# Nanobody design against a Neisseriaceae GIY-YIG nuclease family protein

The target is a GIY-YIG nuclease family protein from Neisseriaceae, possibly a single domain of it. Its site spans helices, strands and loops, mixing aromatic and aliphatic side chains with charged ones.

Target sequence: MSYENILLAVDTLVRSPAVDYYLIGITRDVKGRRASYNSKAIGCKLFYILETDLDADSAIEMEERLFNEVTSNKQRLLYKKYNTLKRDNSHRASFGGRKGEDSNYSVYMAVWVKED

Starting nanobody (VHH): DVQLVESGGGLVQAGGSLGLSCAASGTIFKYGLMGWYRQAPGKQREMVATSRGTSKTDYADSAKGRFTISRDNAKNTVYLQMNSLKPEDTAVYYCNYVRLSPSGGTESYWGQGTQVTVSS

Structure prediction before any mutation:
């Protein structure tokens, strides 16, 4: 798995005019997390899996590295379109997982499309 | 941290109209869910109207055709226009905001409520 390829995919999606906001997180429960984002309260219809089968340490490092990169330059669409609540409080989307024996983490990208 | 402040409640005669507003302080996400709930004495709090973004609205059956929710994300404010009011609309009306929490779940914020009293 390549961090650079994940970042390229994120950047490519974010450049779409249809994308209003996005965020990146990690989870061991893709089905549950997708359902939570698609709930009426959150309303996030698009949910992409960027990587699978990570242990907790690798997933935490990946989420942190991606978050730091996409929020590193306020002039970029990667920054401008990152979920403003998470971005402006320097909070990653996920609680950060547990170190050690936990496995089967996925990295995801949740996307809010522009209203029409 | 988000604080919600309702205004516009009061006493009105049946058939009349009232406009409620709810100003939010703090960071609000454009696609977060805002809405109006009400609670009459001895009854459970019930949804009246919700809005996600500026265009995705939902209404309780008792409110359809009489109440209109609108939202101004630039002002962090949600409104409820109530027309053709009935005595059974008498309740405390609460503003609500739901957002994605820092820990990945959801957080719900409530205002203090504003009393609406509809006399016959």

All structures and outcomes here are computed predictions, untested by experiment. Numbering runs sequentially along each chain rather than following an antibody scheme.

In the binder's starting CDR1, Phe29 lies against target Tyr21, Asn83 and Trp112, while Lys30 and Tyr31 engage target Asp20. CDR2 reaches target Lys40 and Glu115, and CDR3 covers target Tyr37, Ala41, Ile42 and Leu85. Each variant is made from, and compared with, the incumbent: the best design so far.

## F29M, R52Y and S103L

With F29M, R52Y and S103L, the modelled interface deteriorates sharply. Methionine removes the binder's ring beside target Tyr21 and Trp112, and tyrosine replaces the arginine against target Gly43. Lost aromatic packing may contribute, but the variant cannot be placed reliably, so its new contacts are unknown.

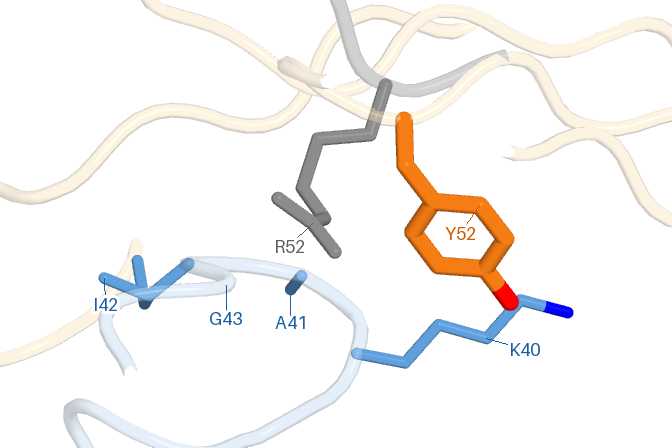
R52Y overlaid on the incumbent's pose near target Lys40 to Gly43, with the old side chain gray, the new one orange and target residues blue. The close-ups each come from a single predicted structure, whose polar contacts are dashed; the description keeps to bonds found in a majority of the models.

## T54E, S101G and T106V

T54E, S101G and T106V come out far behind in the prediction. In the incumbent, Thr54 hydrogen-bonds to target Glu115, Ser101 grazes target Lys86, and Thr106 rests on target Ile42. Glycine might loosen CDR3, but there is no dependable structure to show what happens.

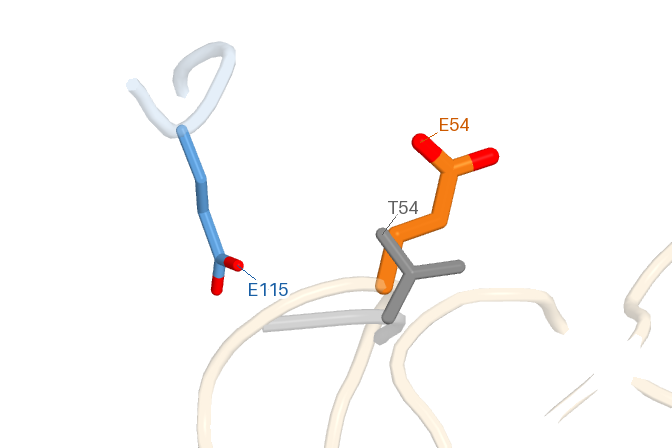
T54E beside target Glu115.

## F29Y, G32S and S103D

The predicted effect of F29Y, G32S and S103D is negative. Binder Gly32 and Ser103 have no stable contacts to lose, whereas Phe29 gains a hydroxyl on a ring that meets target Tyr21 and Trp112. Burying that group could be costly, although the variant's placement is uncertain.

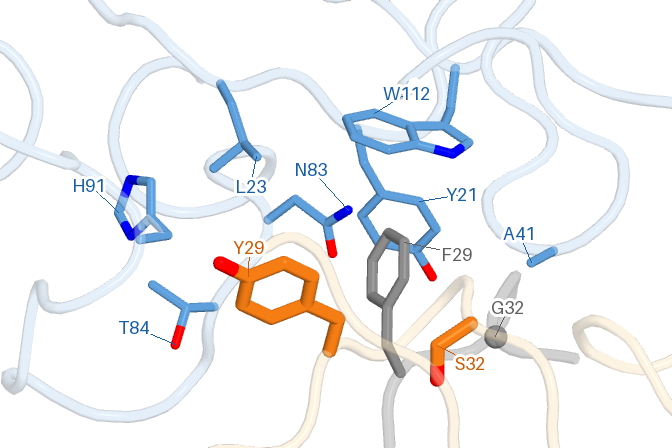
F29Y and G32S with target Tyr21, Ala41, Asn83 and Trp112.

## F29I, Y97F and G104T

The variant carrying F29I, Y97F and G104T is predicted to bind much more weakly. Binder Tyr97 only brushes target Leu85. Branched isoleucine may fit the target's aromatic residues less well than a flat ring, and threonine may restrict CDR3, but no clear binding mode emerges to support either idea.

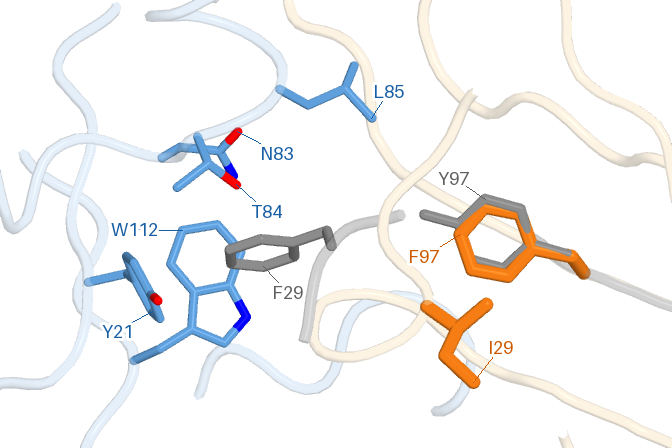
F29I and Y97F superimposed on the incumbent's pose, with target Tyr21, Leu85 and Trp112.

## S55L, R99L and S101R

S55L, R99L and S101R are predicted to be deleterious. Leucine cannot reproduce the hydrogen bond from binder Ser55 to target Glu115, and the binder also gives up the arginine lying against target Leu85. The new arrangement is too uncertain to identify a cause.

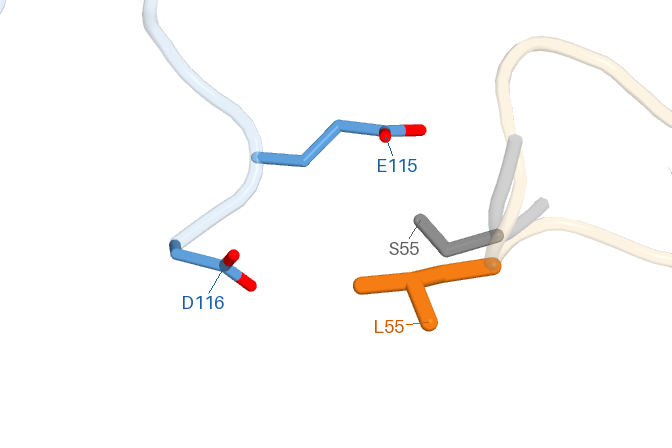
S55L near target Glu115 and Asp116.

## R52Y and Y97I

Pairing R52Y with Y97I has a strongly negative predicted effect. The original side chains touch target Gly43 and, marginally, Leu85; their replacements cannot be located with confidence. R52Y recurs from an earlier setback, which casts suspicion on tyrosine here without isolating it.

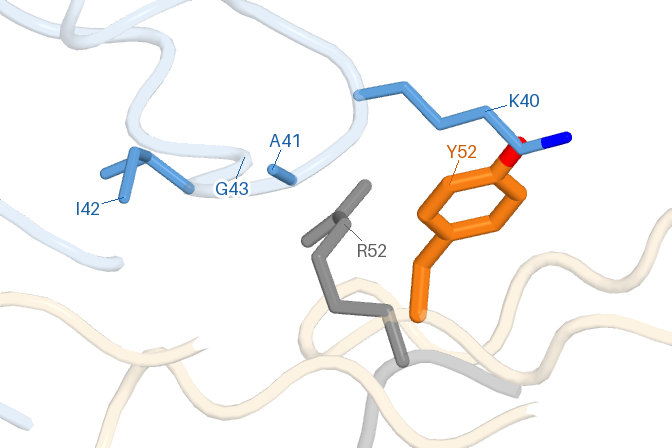
R52Y laid over the incumbent's pose beside target Lys40, Ala41, Ile42 and Gly43.

## S55R and S101Y

S55R and S101Y leave the variant far behind in the prediction. Arginine might seem a natural partner for target Glu115, which binder Ser55 hydrogen-bonds, yet no trustworthy complex results. Both changes replace a small serine with a bulky residue, so crowding is one possibility.

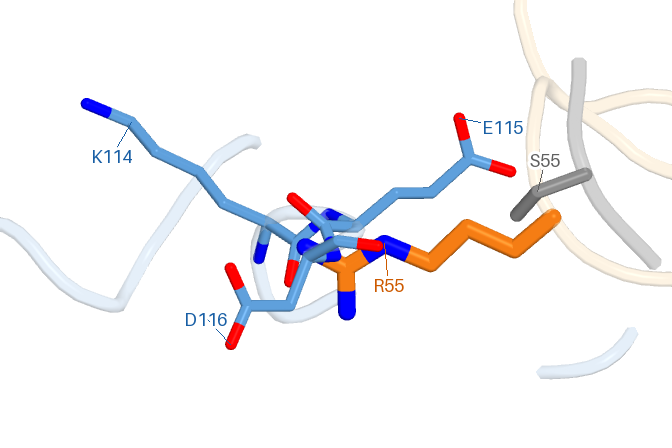
S55R overlaid on the incumbent's pose near target Lys114, Glu115 and Asp116.

## F29Y and T54V

The modelled interface deteriorates with F29Y and T54V. Valine keeps the shape of binder Thr54 but lacks the hydroxyl that bonds to target Glu115, while tyrosine again adds polarity near the target's aromatic residues. Either could matter, and the new contacts are unresolved.

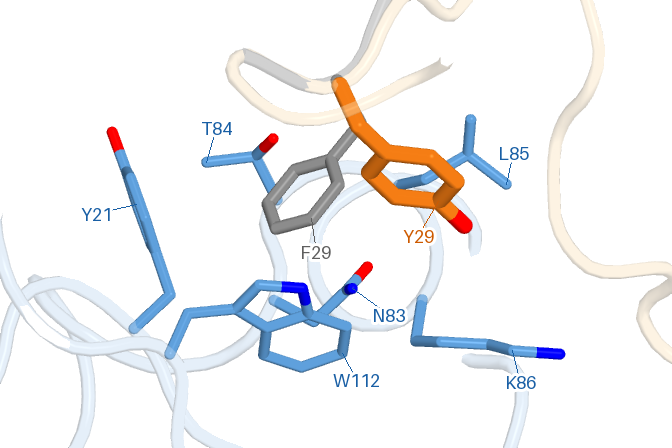
F29Y superimposed on the incumbent's pose among target Tyr21, Asn83 and Trp112.

## K56R, T57I and T106I

With K56R, T57I and T106I, the nanobody is predicted to bind more weakly. Binder Lys56 and Thr57 have little or no target contact, while Thr106 meets target Ile42, seemingly a good neighbor for isoleucine. These contacts do not explain the result, and the variant lacks a reliable pose.

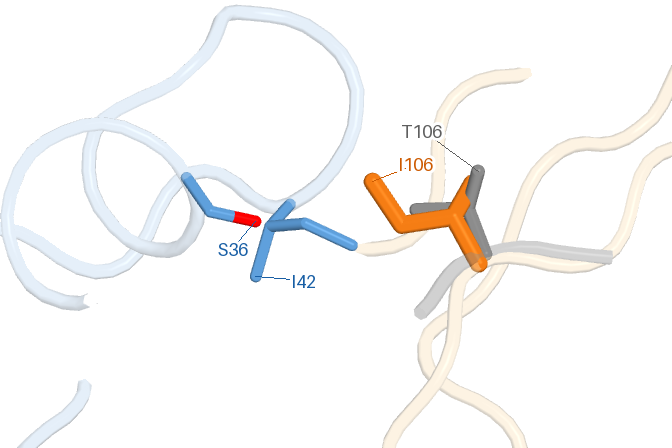
T106I beside target Ser36 and Ile42.

## G32Y and L33Q

With G32Y and L33Q, the modelled interface improves greatly, and this variant replaces the starting design as the incumbent. Where glycine makes no lasting contact, binder Tyr32 nestles against target Ile42, Leu85 and Trp112. Binder Gln33 retains leucine's packing against target Ala41 and adds a backbone-to-backbone hydrogen bond with it.

The ring plausibly fills unused space between hydrophobic side chains, though the two changes cannot be credited separately. Elsewhere, binder Arg52 shifts from target Gly43 to Lys40, and the gain comes despite binder Ser55 losing its bond to target Glu115.

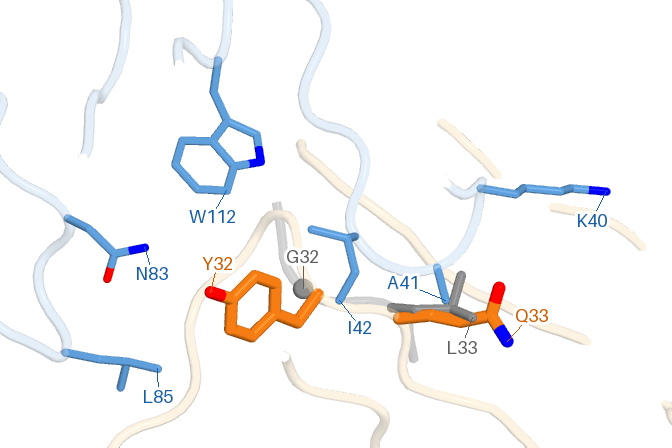
G32Y and L33Q with target Ala41, Ile42, Leu85 and Trp112.

## T27W, R52K and Y97M

T27W, R52K and Y97M are predicted to be strongly deleterious. Binder Trp27 touches target Leu85 as threonine does, Lys52 gains a hydrogen bond to the backbone of target Lys40, and binder Met97 has no persistent contact. However, binder Asp58 loses its salt bridge to target Lys40, which may account for part of the decline.

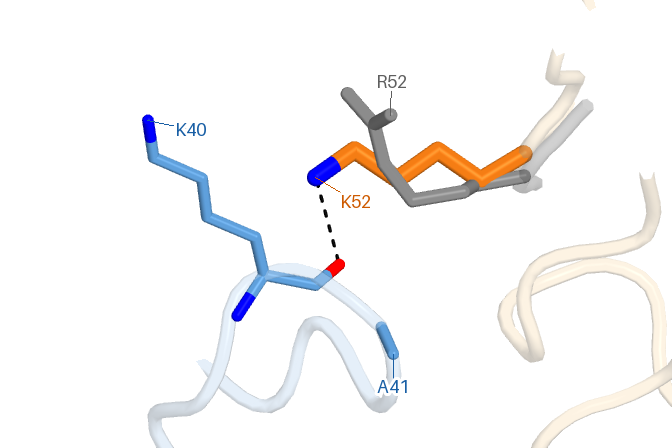
R52K beside target Lys40 and Ala41.

## Y31F and G104S

Much weaker binding is predicted for Y31F with G104S. Binder Phe31 still lies against target Asp20, Tyr21 and Trp112, but loses tyrosine's hydrogen bonds to target Asp20 and the Val113 backbone. The hydroxyl therefore looks valuable, although the backbone bond from binder Gly104 to target Ser36 disappears too.

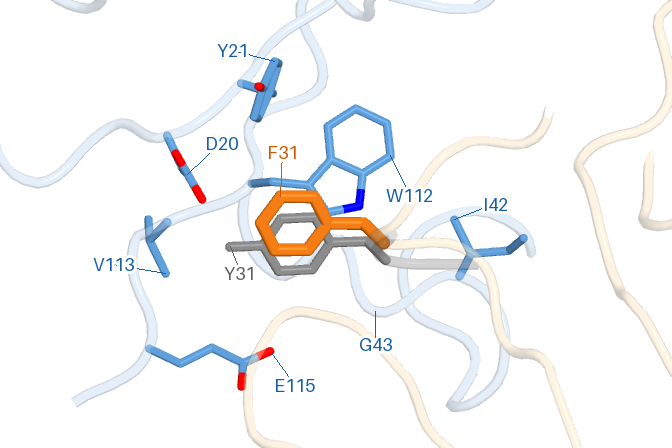
Y31F among target Asp20, Tyr21, Trp112 and Val113.

## T54E, Y97D and T106V

T54E, Y97D and T106V come out ahead in the prediction and join Tyr32 and Gln33 in the incumbent. Binder Val106 keeps threonine's contact with target Ile42 and adds target Ser36, plausibly offering a better nonpolar fit. Binder Glu54 retains a backbone hydrogen bond to target Glu115 but brings like charge near it and target Asp20. Binder Asp97 gives up tyrosine's faint contact with target Leu85.

Binder Ser101 also gains a backbone bond to target Lys86, while the Asp58 salt bridge to target Lys40 is lost. T54E and T106V fare badly alongside S101G in the starting design, so the accompanying changes appear to matter.

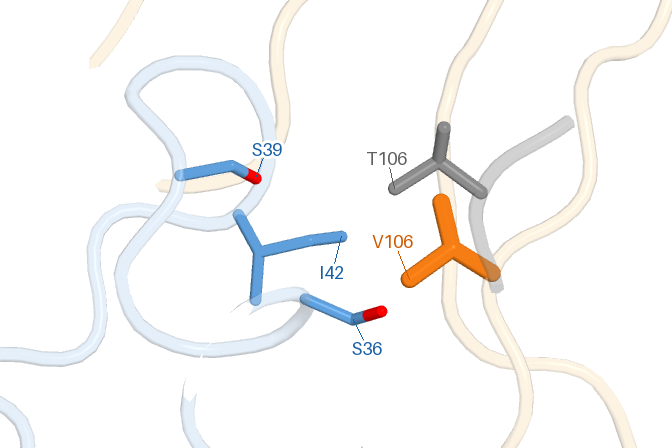
T106V with target Ser36, Ser39 and Ile42.

## Y31V and G104T

The predicted effect of Y31V and G104T is strongly negative. Valine removes both the ring and the hydroxyl through which binder Tyr31 grips the target. Threonine may disfavor the conformation that lets the backbone of binder Gly104 bond to target Arg33. Without a credible pose, both explanations remain tentative.

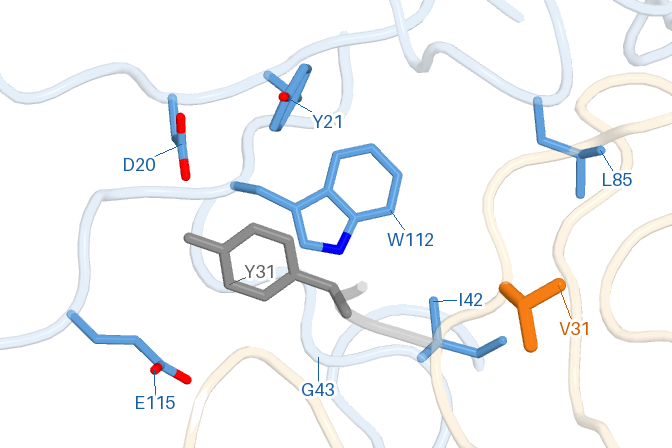
Y31V laid over the incumbent's pose near target Asp20, Tyr21 and Trp112.

## R99D and G105E

R99D and G105E make the modelled interface deteriorate severely. Binder Arg99 lies along target Leu85, whereas Gly105 has no consistent partner. Short, charged aspartate is probably a poor substitute beside leucine, and CDR3 becomes considerably more acidic, but the variant's contacts cannot be established.

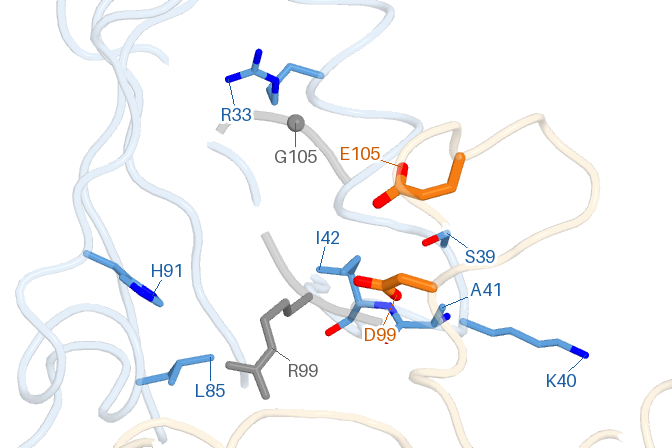
R99D and G105E overlaid on the incumbent's pose, with target Arg33, Ile42 and Leu85.

## Y32G, Q33L and V106H

The variant with Y32G, Q33L and V106H falls far behind in the prediction. Restoring the starting residues removes binder Tyr32's packing against target Ile42 and Leu85, its hydrogen bond to target Asn83, and the backbone bond to target Ala41. Binder His106 keeps contact with target Ile42 and bonds to target Ser39, apparently without compensating. This supports the value of the binder's Tyr32 and Gln33 pair, though histidine may carry its own cost.

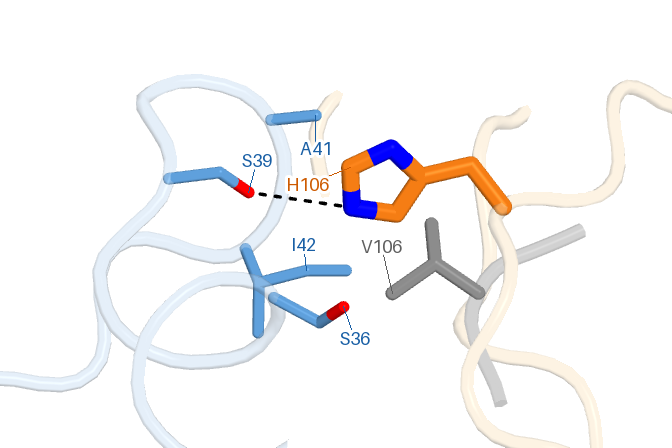
V106H beside target Ser36, Ser39 and Ile42.

## Y31H, R99L and S101E

Together, Y31H, R99L and S101E are predicted to be highly deleterious. Histidine may be too short to reproduce binder Tyr31's bonds to target Asp20 and Val113. The other changes alter residues meeting target Leu85 and Lys86, and no well-defined complex distinguishes their effects.

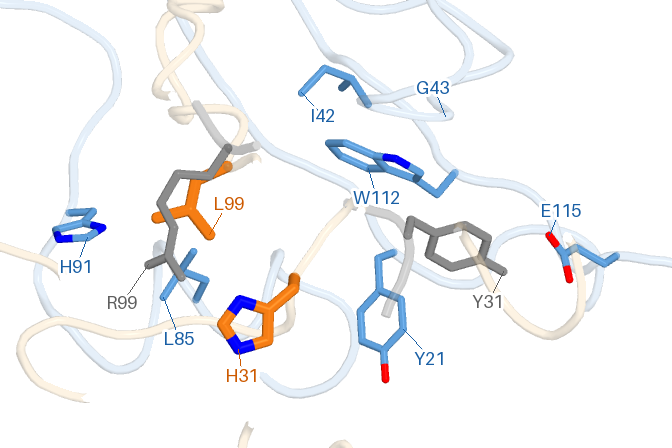
Y31H and R99L superimposed on the incumbent's pose, with target Tyr21, Leu85 and Trp112.

## K30Y and K56Y

With K30Y and K56Y, the nanobody is predicted to bind far more weakly. Replacing binder Lys56 removes a like charge near target Lys45, but binder Lys30's salt bridge to target Asp20 also goes, and both tyrosines merely skim the surface. Binder Phe29 loses its packing as well, suggesting that the salt bridge helps position CDR1.

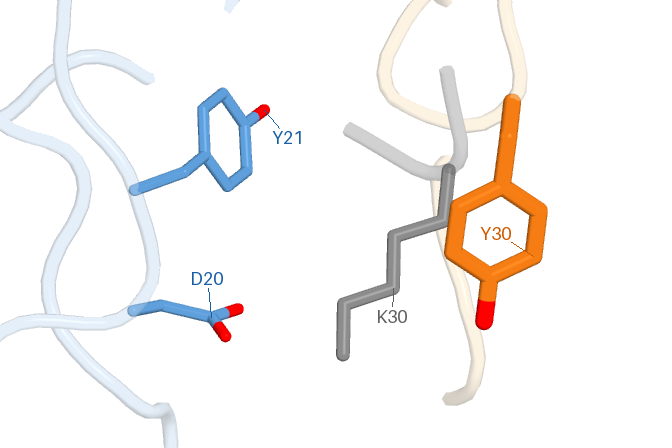
K30Y near target Asp20 and Tyr21.

## G32Y, L33Q, T54E, Y97D and T106V combined

The best design overall carries these five changes. It has a confidently modelled interface and is predicted to bind much more tightly than the start.

Final sequence: DVQLVESGGGLVQAGGSLGLSCAASGTIFKYYQMGWYRQAPGKQREMVATSRGESKTDYADSAKGRFTISRDNAKNTVYLQMNSLKPEDTAVYYCNDVRLSPSGGVESYWGQGTQVTVSS

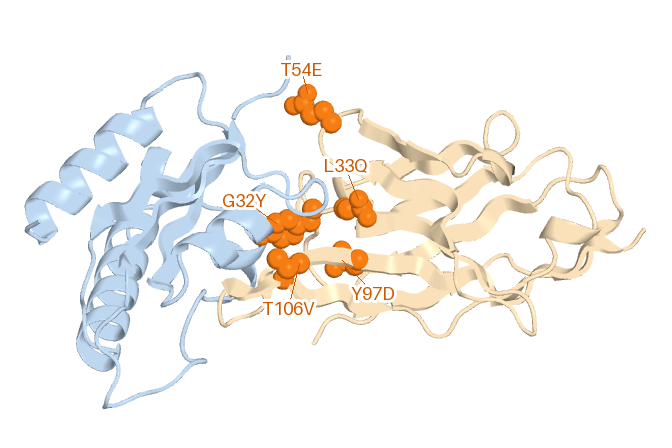
The whole final complex, with the target pale blue, the binder pale orange and side chains differing from the start as orange spheres.

## What this target wants from a binder

The predictions favor an interface centered on CDR1: phenylalanine at 29 against target Tyr21 and Trp112, a positive charge at 30 for target Asp20, and tyrosine at 31 for both packing and hydrogen bonding. The largest gain pairs tyrosine at 32, between target Ile42 and Leu85, with glutamine at 33 against target Ala41.

In CDR3, they favor nonpolar Val98, Leu100 and Val106 over target Tyr37, Ala41 and Ile42, the binder's long Arg99 against target Leu85, and small residues at binder positions 101 and 104, whose backbones bond to the target. Glutamate at binder position 54 is tolerated in this setting, without evidence that it helps alone.

They disfavor variants that replace binder residues 29 to 31, remove the ring at 32, enlarge Gly104, or exchange Arg52, Arg99 or Ser101. Because every variant combines changes, these preferences are firmer for the combinations than for any single residue.